The target is a DNA-binding XRE family transcriptional regulator from Verrucomicrobiaceae.

Target sequence: MERALVLILKRERERVGISATKLAEQIGISRTTITHLENDDARPTFWVLRKIAAGLKVDISECVVEALEAEVKAKPNKKR

Starting minibinder sequence: SVDAVLADLSDDDAALVRSALKEMGMADNPEAAIYAKEFLSIVKKAKKRFAKMLKSKDGRKRIKSLLKRVAKNLKGIPDKVADKIINKVLNSQ

Computed backbone of the complex, before any changes:
């Protein structure tokens, strides 16, 4: 669930076209915090994910539900 | 303040959040109110998104299990409080 949520937020950041550095500056967190979680180099806290969603102007609750839906649709070995 | 955090909720939703906060020992903690309100929003949205799955016992059990995992990730929400919110929202058909 956490990784799916991170990937959804990364998708939204890329869709908006804002860099991780600029987003970090806008929401007042370390730029390495964003890049490490997006590269799966650190475990995200929900506080950080909440800040990211607010900065992207997306509803974190909708993102969480989308992540859950993706997990529900994905079975072990669903790909090919 | 807690009142400010819950101001945009219905009376029923605000009462549920306040009851959950009391069970956490945090009835006057605005940060805890934020977490509980957020989880309530997630559960309500999940109820709508997964309406078809919630019609079966297996689907309902799976959705409840996933929502409890979300509560663990929302720092500071004990399993007992999460169960209360989940059951109240999903049982209000």
């Amino acid at each position: 669930m956490e990784r799916a949520l991170v990937l959804i937020l990364k998708r939204e950041r890329e869709r908006v076209g804002i860099s991780a550095t600029k987003l970090a500056e806008q929401i007042g967190i370390s730029r390495t915090t964003i890049t490490h979680l997006e590269n799966d180099d650190a475990r995200p806290t929900f506080w950080v994910l909440r800040k990211i969603a607010a900065g992207l102007k997306v509803d974190i609750s909708e993102c969480v539900v989308e992540a859950l839906e993706a997990e529900v649709k994905a079975k072990p070995n669903k790909k090919r | 303040s807690v009142d400010a955090v819950l101001a945009d909720l219905s009376d029923d939703d605000a009462a549920l959040v306040r009851s959950a906060l009391k069970e956490m020992g945090m009835a006057d903690n605005p940060e805890a109110a934020i977490y509980a309100k957020e989880f309530l929003s997630i559960v309500k949205k999940a109820k709508k998104r997964f309406a078809k799955m919630l019609k079966s016992k297996d689907g309902r059990k799976r959705i409840k299990s996933l929502l409890k995992r979300v509560a663990k990730n929302l720092k500071g929400i004990p399993d007992k409080v999460a169960d209360k919110i989940i059951n109240k929202v999903l049982n209000s058909q």

All structures and outcomes described here are computational predictions, untested by experiment.

## Candidate 1: L74I

L74I, in the binder's helix 4, is predicted to leave binding essentially unchanged. Leucine and isoleucine both rest against target Phe46, so moving the branch point preserves the hydrophobic contact. The starting sequence remains the working design.

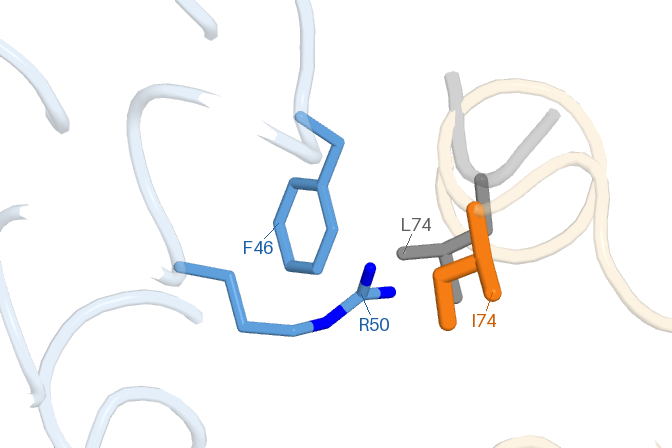
L74I near target Phe46 and Arg50, with the old side chain in gray, the new one in orange and target residues in blue. In every panel, a dashed line is a polar contact in that particular model; the text follows the consensus of the predictions, so the two can differ.

## Candidate 2: S41Y

In helix 3, S41Y makes little difference in silico and is not kept. Serine hydrogen-bonds to target Ser61, which tyrosine only grazes. Binder Lys45 gains a hydrogen bond to that same serine, perhaps compensating, while binder Arg62 loses contact with target Val72.

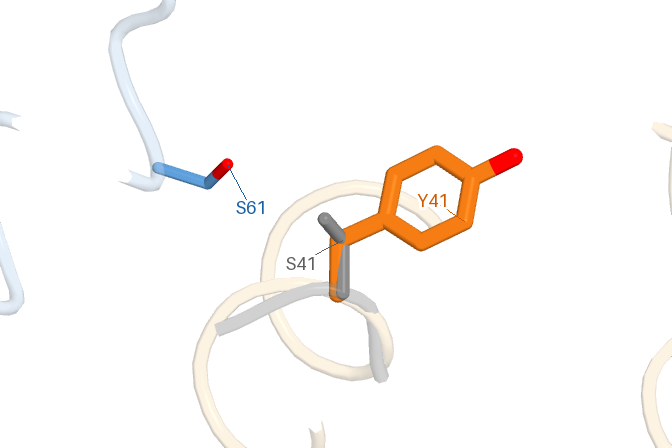
S41Y beside target Ser61.

## Candidate 3: N73Q

The helix 4 substitution N73Q performs on a par with the working design in silico. The longer amide retains contact with target Met1 and Glu2 and adds a hydrogen bond to the latter. That bond may merely replace one with water, and asparagine stays.

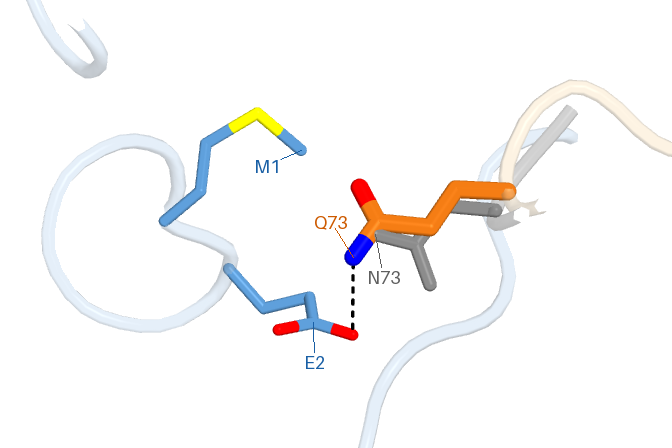
N73Q with target Met1 and Glu2.

## Candidate 4: A46R

A46R, in helix 3, is predicted to diminish binding sharply and is discarded. Alanine only brushes target Val65. With arginine, the binder cannot be placed reliably on the target, so there are no new contacts to interpret. A long, charged side chain may simply not fit here.

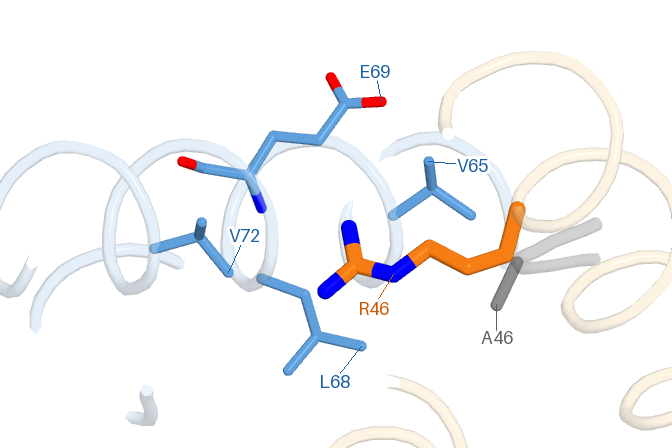
A46R with target Val65, Leu68, Glu69 and Val72.

## Candidate 5: E38D

Shortening a helix 3 side chain with E38D has no appreciable effect on predicted binding. Like glutamate, aspartate lies against target Phe46 and Arg50 and forms a salt bridge with the arginine, preserving the local chemistry. Binder Arg62 loses contact with target Val72, and the substitution is set aside.

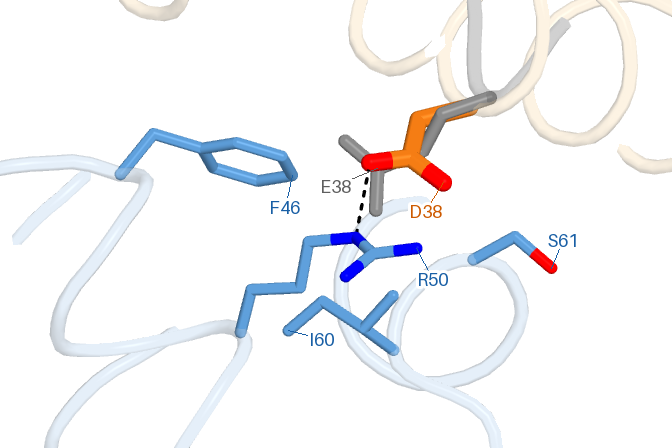
E38D among target Phe46, Arg50, Ile60 and Ser61.

## Candidate 6: A46Y

A46Y underperforms the working design by a wide margin in silico. Where alanine skims target Val65, tyrosine reaches from helix 3 to target Leu68, and binder Phe50 loses its own contact with that leucine. New interactions from binder Lys45 to target Ser61, Glu62 and Val65 do not rescue the candidate. Together with the arginine result, this suggests that the position has little room, and alanine is retained.

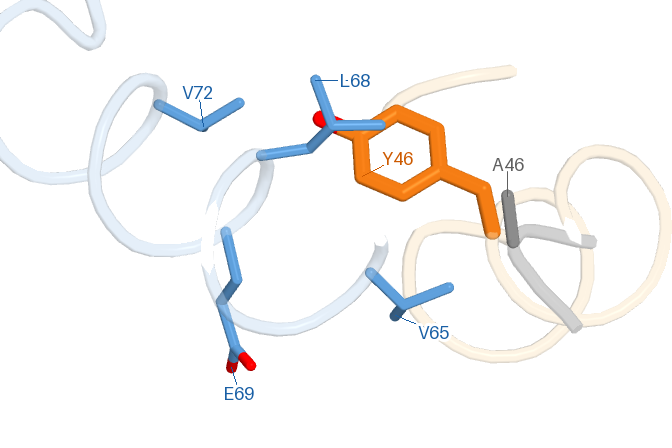
A46Y with target Val65, Leu68, Glu69 and Val72.

## Candidate 7: E38T

E38T is predicted to boost binding and enters the working design. Threonine keeps the helix 3 contact with target Phe46 but gives up both packing and the salt bridge with target Arg50, which binder Ile34 now touches. Binder Arg62 parts from target Val72. Since glutamate and aspartate fare alike, a plausible explanation is that a small, neutral residue suits the aromatic neighbor better than a carboxylate, which is costly to shield from water.

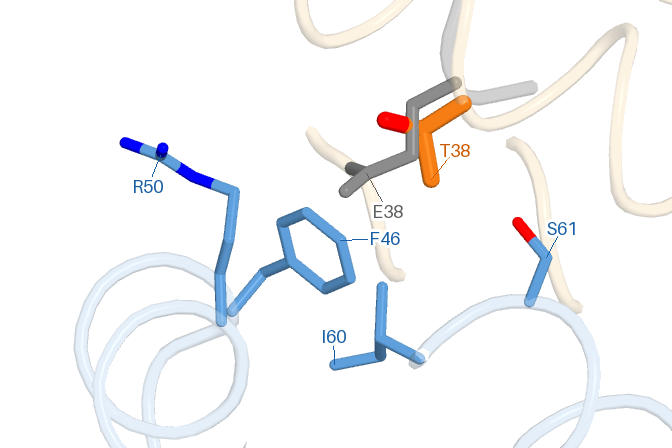
E38T among target Phe46, Arg50, Ile60 and Ser61.

## Candidate 8: L74W

With L74W in helix 4, predicted binding holds steady. Tryptophan keeps leucine's contact with target Phe46 and also reaches target Val64. Elsewhere, binder Glu31 and Ile34 meet target Trp47, and the isoleucine also meets target Phe46. The contacts do not explain why this extra packing brings no gain. Leucine stays.

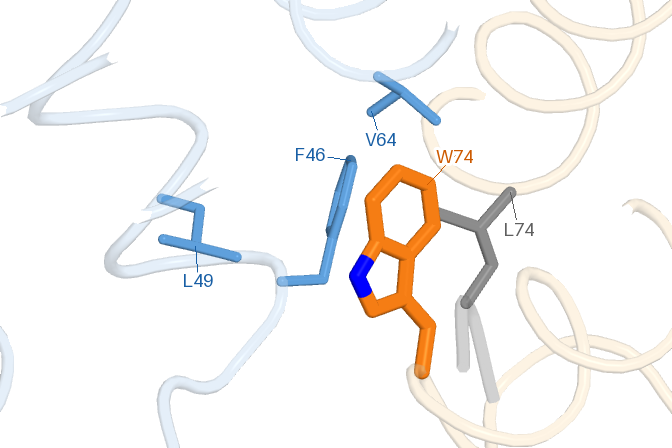
L74W near target Phe46, Leu49 and Val64.

## Candidate 9: K45Y

K45Y, in helix 3, roughly matches the working design in silico and is not adopted. Lysine forms a salt bridge with target Asp59 and touches target Ser61 and Glu62, whereas tyrosine lies against target Glu62 and Val65. Binder Arg49 loses its salt bridge to target Glu62 and its packing with target Glu69, but the backbone of binder Thr38 gains a hydrogen bond to target Ser61. Gains and losses may cancel.

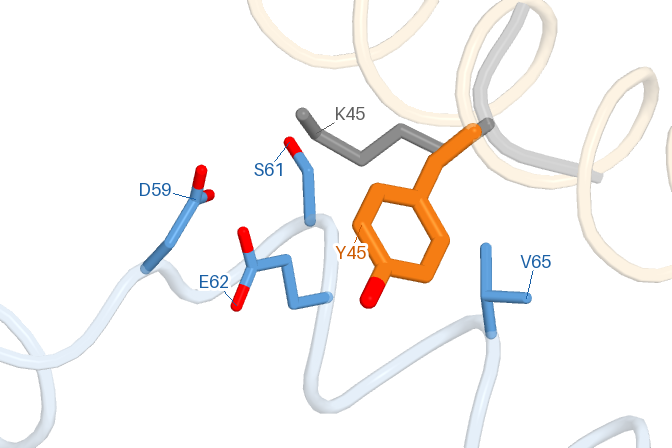
K45Y with target Asp59, Ser61, Glu62 and Val65.

## Candidate 10: F50Y

Adding a hydroxyl in helix 3 through F50Y is predicted to diminish binding, so phenylalanine remains. The original ring spans target Leu68, Glu69 and Val72. Tyrosine keeps the last two and hydrogen-bonds to the glutamate's backbone, but loses the leucine. Binder Arg49 also stops packing against target Glu69. The new polar bond seems a poor exchange for hydrophobic contact.

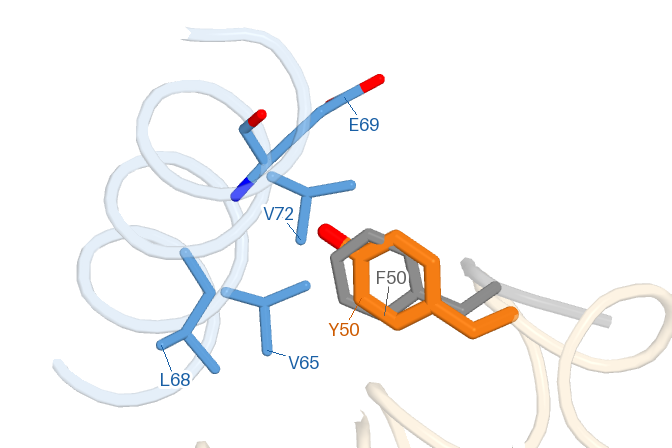
F50Y facing target Val65, Leu68, Glu69 and Val72.

## Candidate 11: R49T

R49T leaves predicted binding about where it was and is not carried forward. Threonine still touches target Val65 from helix 3, but lacks arginine's salt bridges to target Glu62 and Glu69. These ion pairs apparently add little, as is common on protein surfaces.

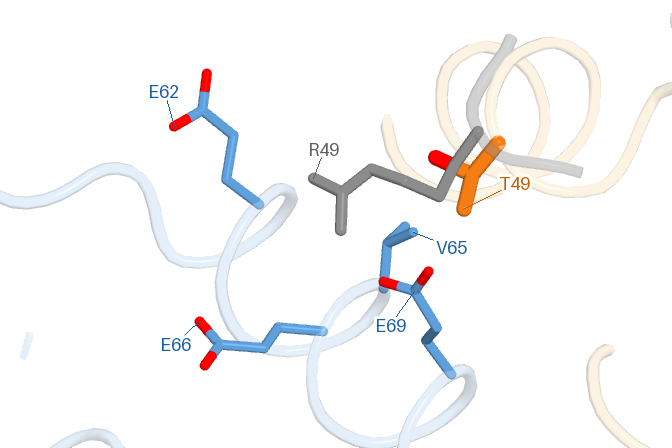
R49T near target Glu62, Val65, Glu66 and Glu69.

## Candidate 12: I63Y

In helix 4, I63Y is neutral in silico. Isoleucine hardly reaches target Val72, and tyrosine makes no consistent contact with the target, so there seems little to gain or lose. The working design is unchanged.

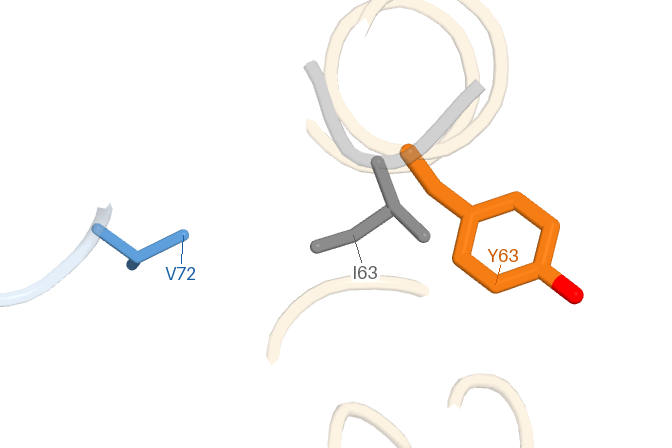
I63Y with target Val72.

## Candidate 13: F50I

The F50I candidate underperforms in silico and is dropped. Isoleucine retains the helix 3 contact with target Glu69 but misses target Leu68 and Val72, while binder Arg62 picks up target Asn77. Both replacements for binder Phe50 lose the leucine contact, suggesting that the ring's reach and fit matter as well as its hydrophobicity.

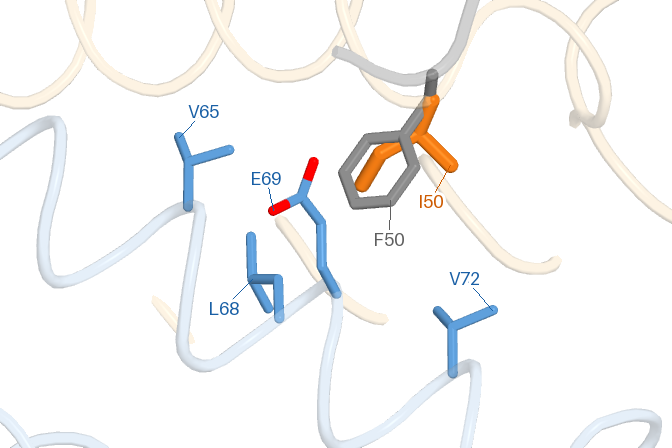
F50I facing target Val65, Leu68, Glu69 and Val72.

## Candidate 14: R62H

No clear change in binding is predicted for R62H, in helix 4. Arginine leans on target Lys75 in the terminal loop, while histidine makes only glancing contact with target Val72. The loop contact appears dispensable, although with nothing gained, arginine stays.

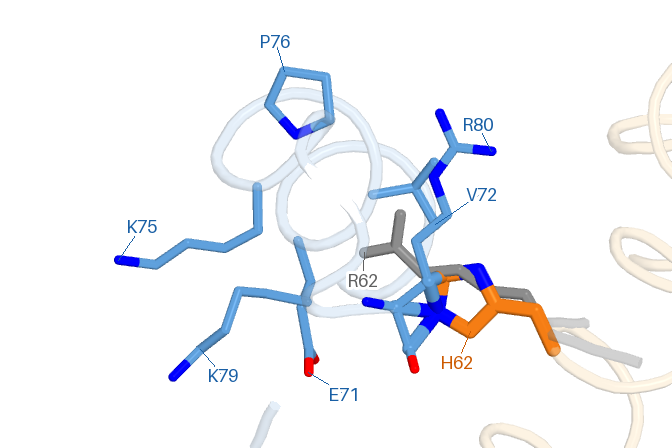
R62H near target Glu71, Val72, Lys75 and Pro76.

## Candidate 15: E23M/N73D

The pair E23M/N73D comes out level with the working design in silico, and neither substitution is kept. Binder position 23, in helix 2, has no lasting target contact with either side chain. In helix 4, aspartate still touches target Met1 but trades packing against target Glu2 for a close approach of like charges. Any repulsion is not evident in the combined result.

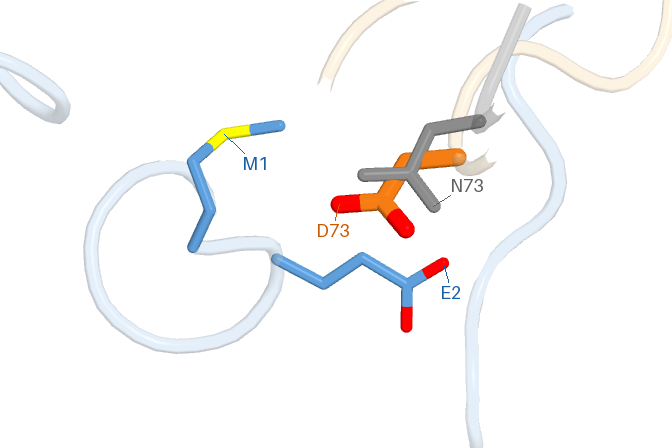
N73D beside target Met1 and Glu2.

## Candidate 16: K75L

K75L outperforms the working design in silico and is carried forward alongside E38T. The helix 4 lysine has no stable partner on the target, whereas leucine settles against target Phe46. Neighboring binder Leu74 also gains target Met1 and Leu5. The benefit probably comes from covering more of this hydrophobic patch.

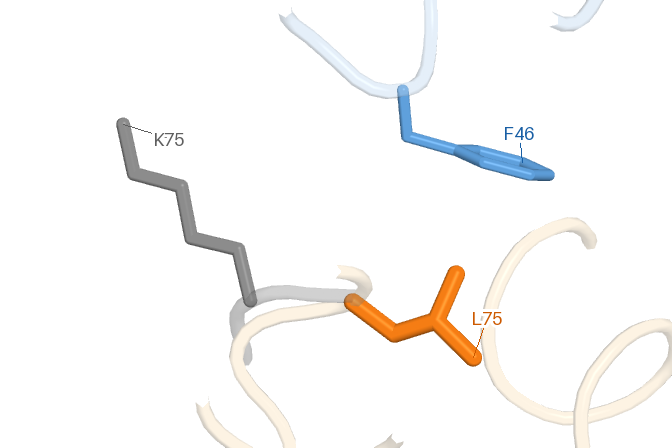
K75L with target Phe46.

## Candidate 17: Y35L/K52R

Together, Y35L/K52R are predicted to boost binding, and both helix 3 substitutions join the working design. Binder Tyr35 touches target Phe46; leucine keeps this contact and adds target Trp47, which binder Glu31 and Ile34 now reach too. Neither lysine nor arginine at position 52 engages the target consistently. Closer packing around the tryptophan is a plausible cause, but neither substitution is tested alone, so the gain belongs to the pair.

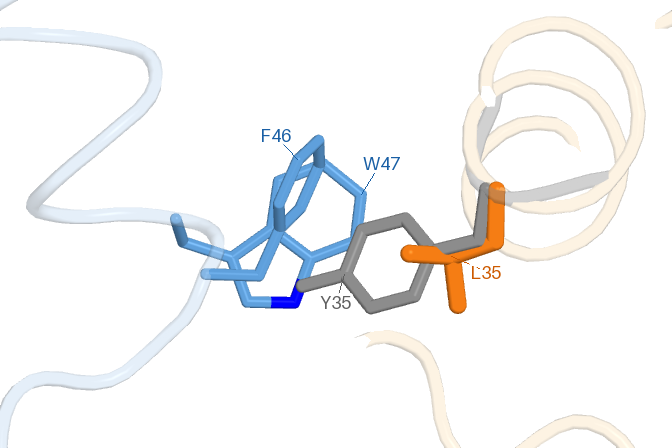
Y35L beside target Phe46 and Trp47.

## Candidate 18: E31T/R62Y

Predicted binding is much the same with E31T/R62Y, and the pair is left out. In helix 3, threonine preserves glutamate's contact with target Trp47. In helix 4, tyrosine exchanges arginine's hydrogen bond to the backbone of target Lys75 for packing against target Val72, while binder Leu66 loses target Glu71. These changes may be minor or may offset each other.

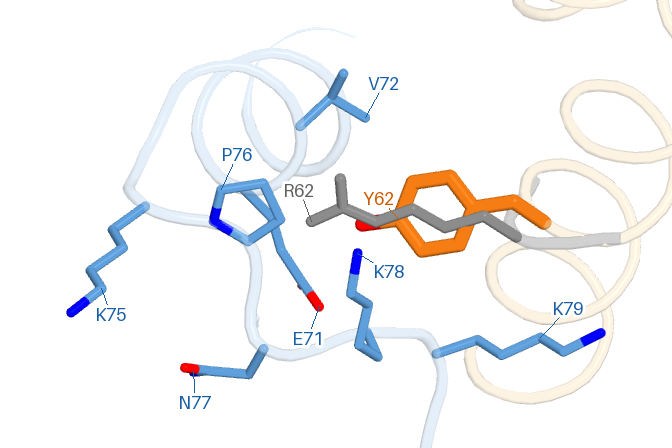
R62Y near target Glu71, Val72, Lys75, Pro76 and Asn77.

## The final design

The best design is candidate 17, which carries Y35L/E38T/K52R/K75L. It far outperforms the starting design in silico, and its interface is predicted with confidence.

Final sequence: SVDAVLADLSDDDAALVRSALKEMGMADNPEAAILAKTFLSIVKKAKKRFARMLKSKDGRKRIKSLLKRVAKNLLGIPDKVADKIINKVLNSQ

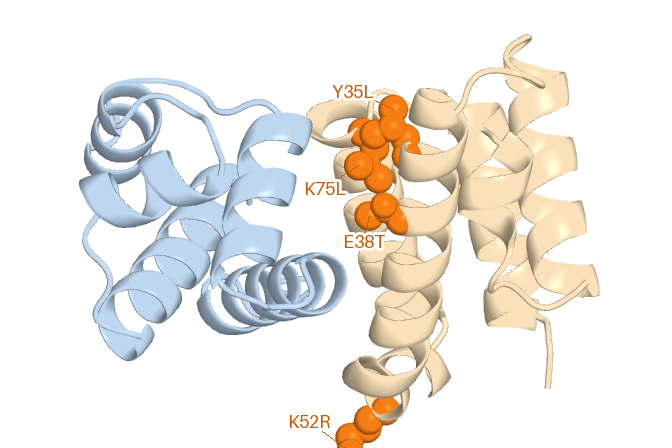
The final complex, with the target in pale blue, the binder in pale orange and side chains that differ from the start as orange spheres.

The predictions favor a binder whose helices 3 and 4 cover two hydrophobic areas of the target. Around target Phe46 and Trp47, they favor a small, neutral threonine at binder position 38 and leucine at 75, along with leucine at 35, which is tested only with K52R. Binder position 74 accepts leucine, isoleucine or tryptophan. Along target Val64, Leu68 and Val72, they favor phenylalanine at binder position 50 and a small residue at 46, with binder Ile42, Met53 and Val70 supplying further packing that these candidates do not test.

The changes to avoid are bulky side chains at binder position 46 and replacements at 50 that abandon target Leu68. The polar contacts from binder positions 41, 45, 49, 62 and 73 tolerate the substitutions tried, so the predictions favor well-fitted nonpolar side chains over additional salt bridges or hydrogen bonds.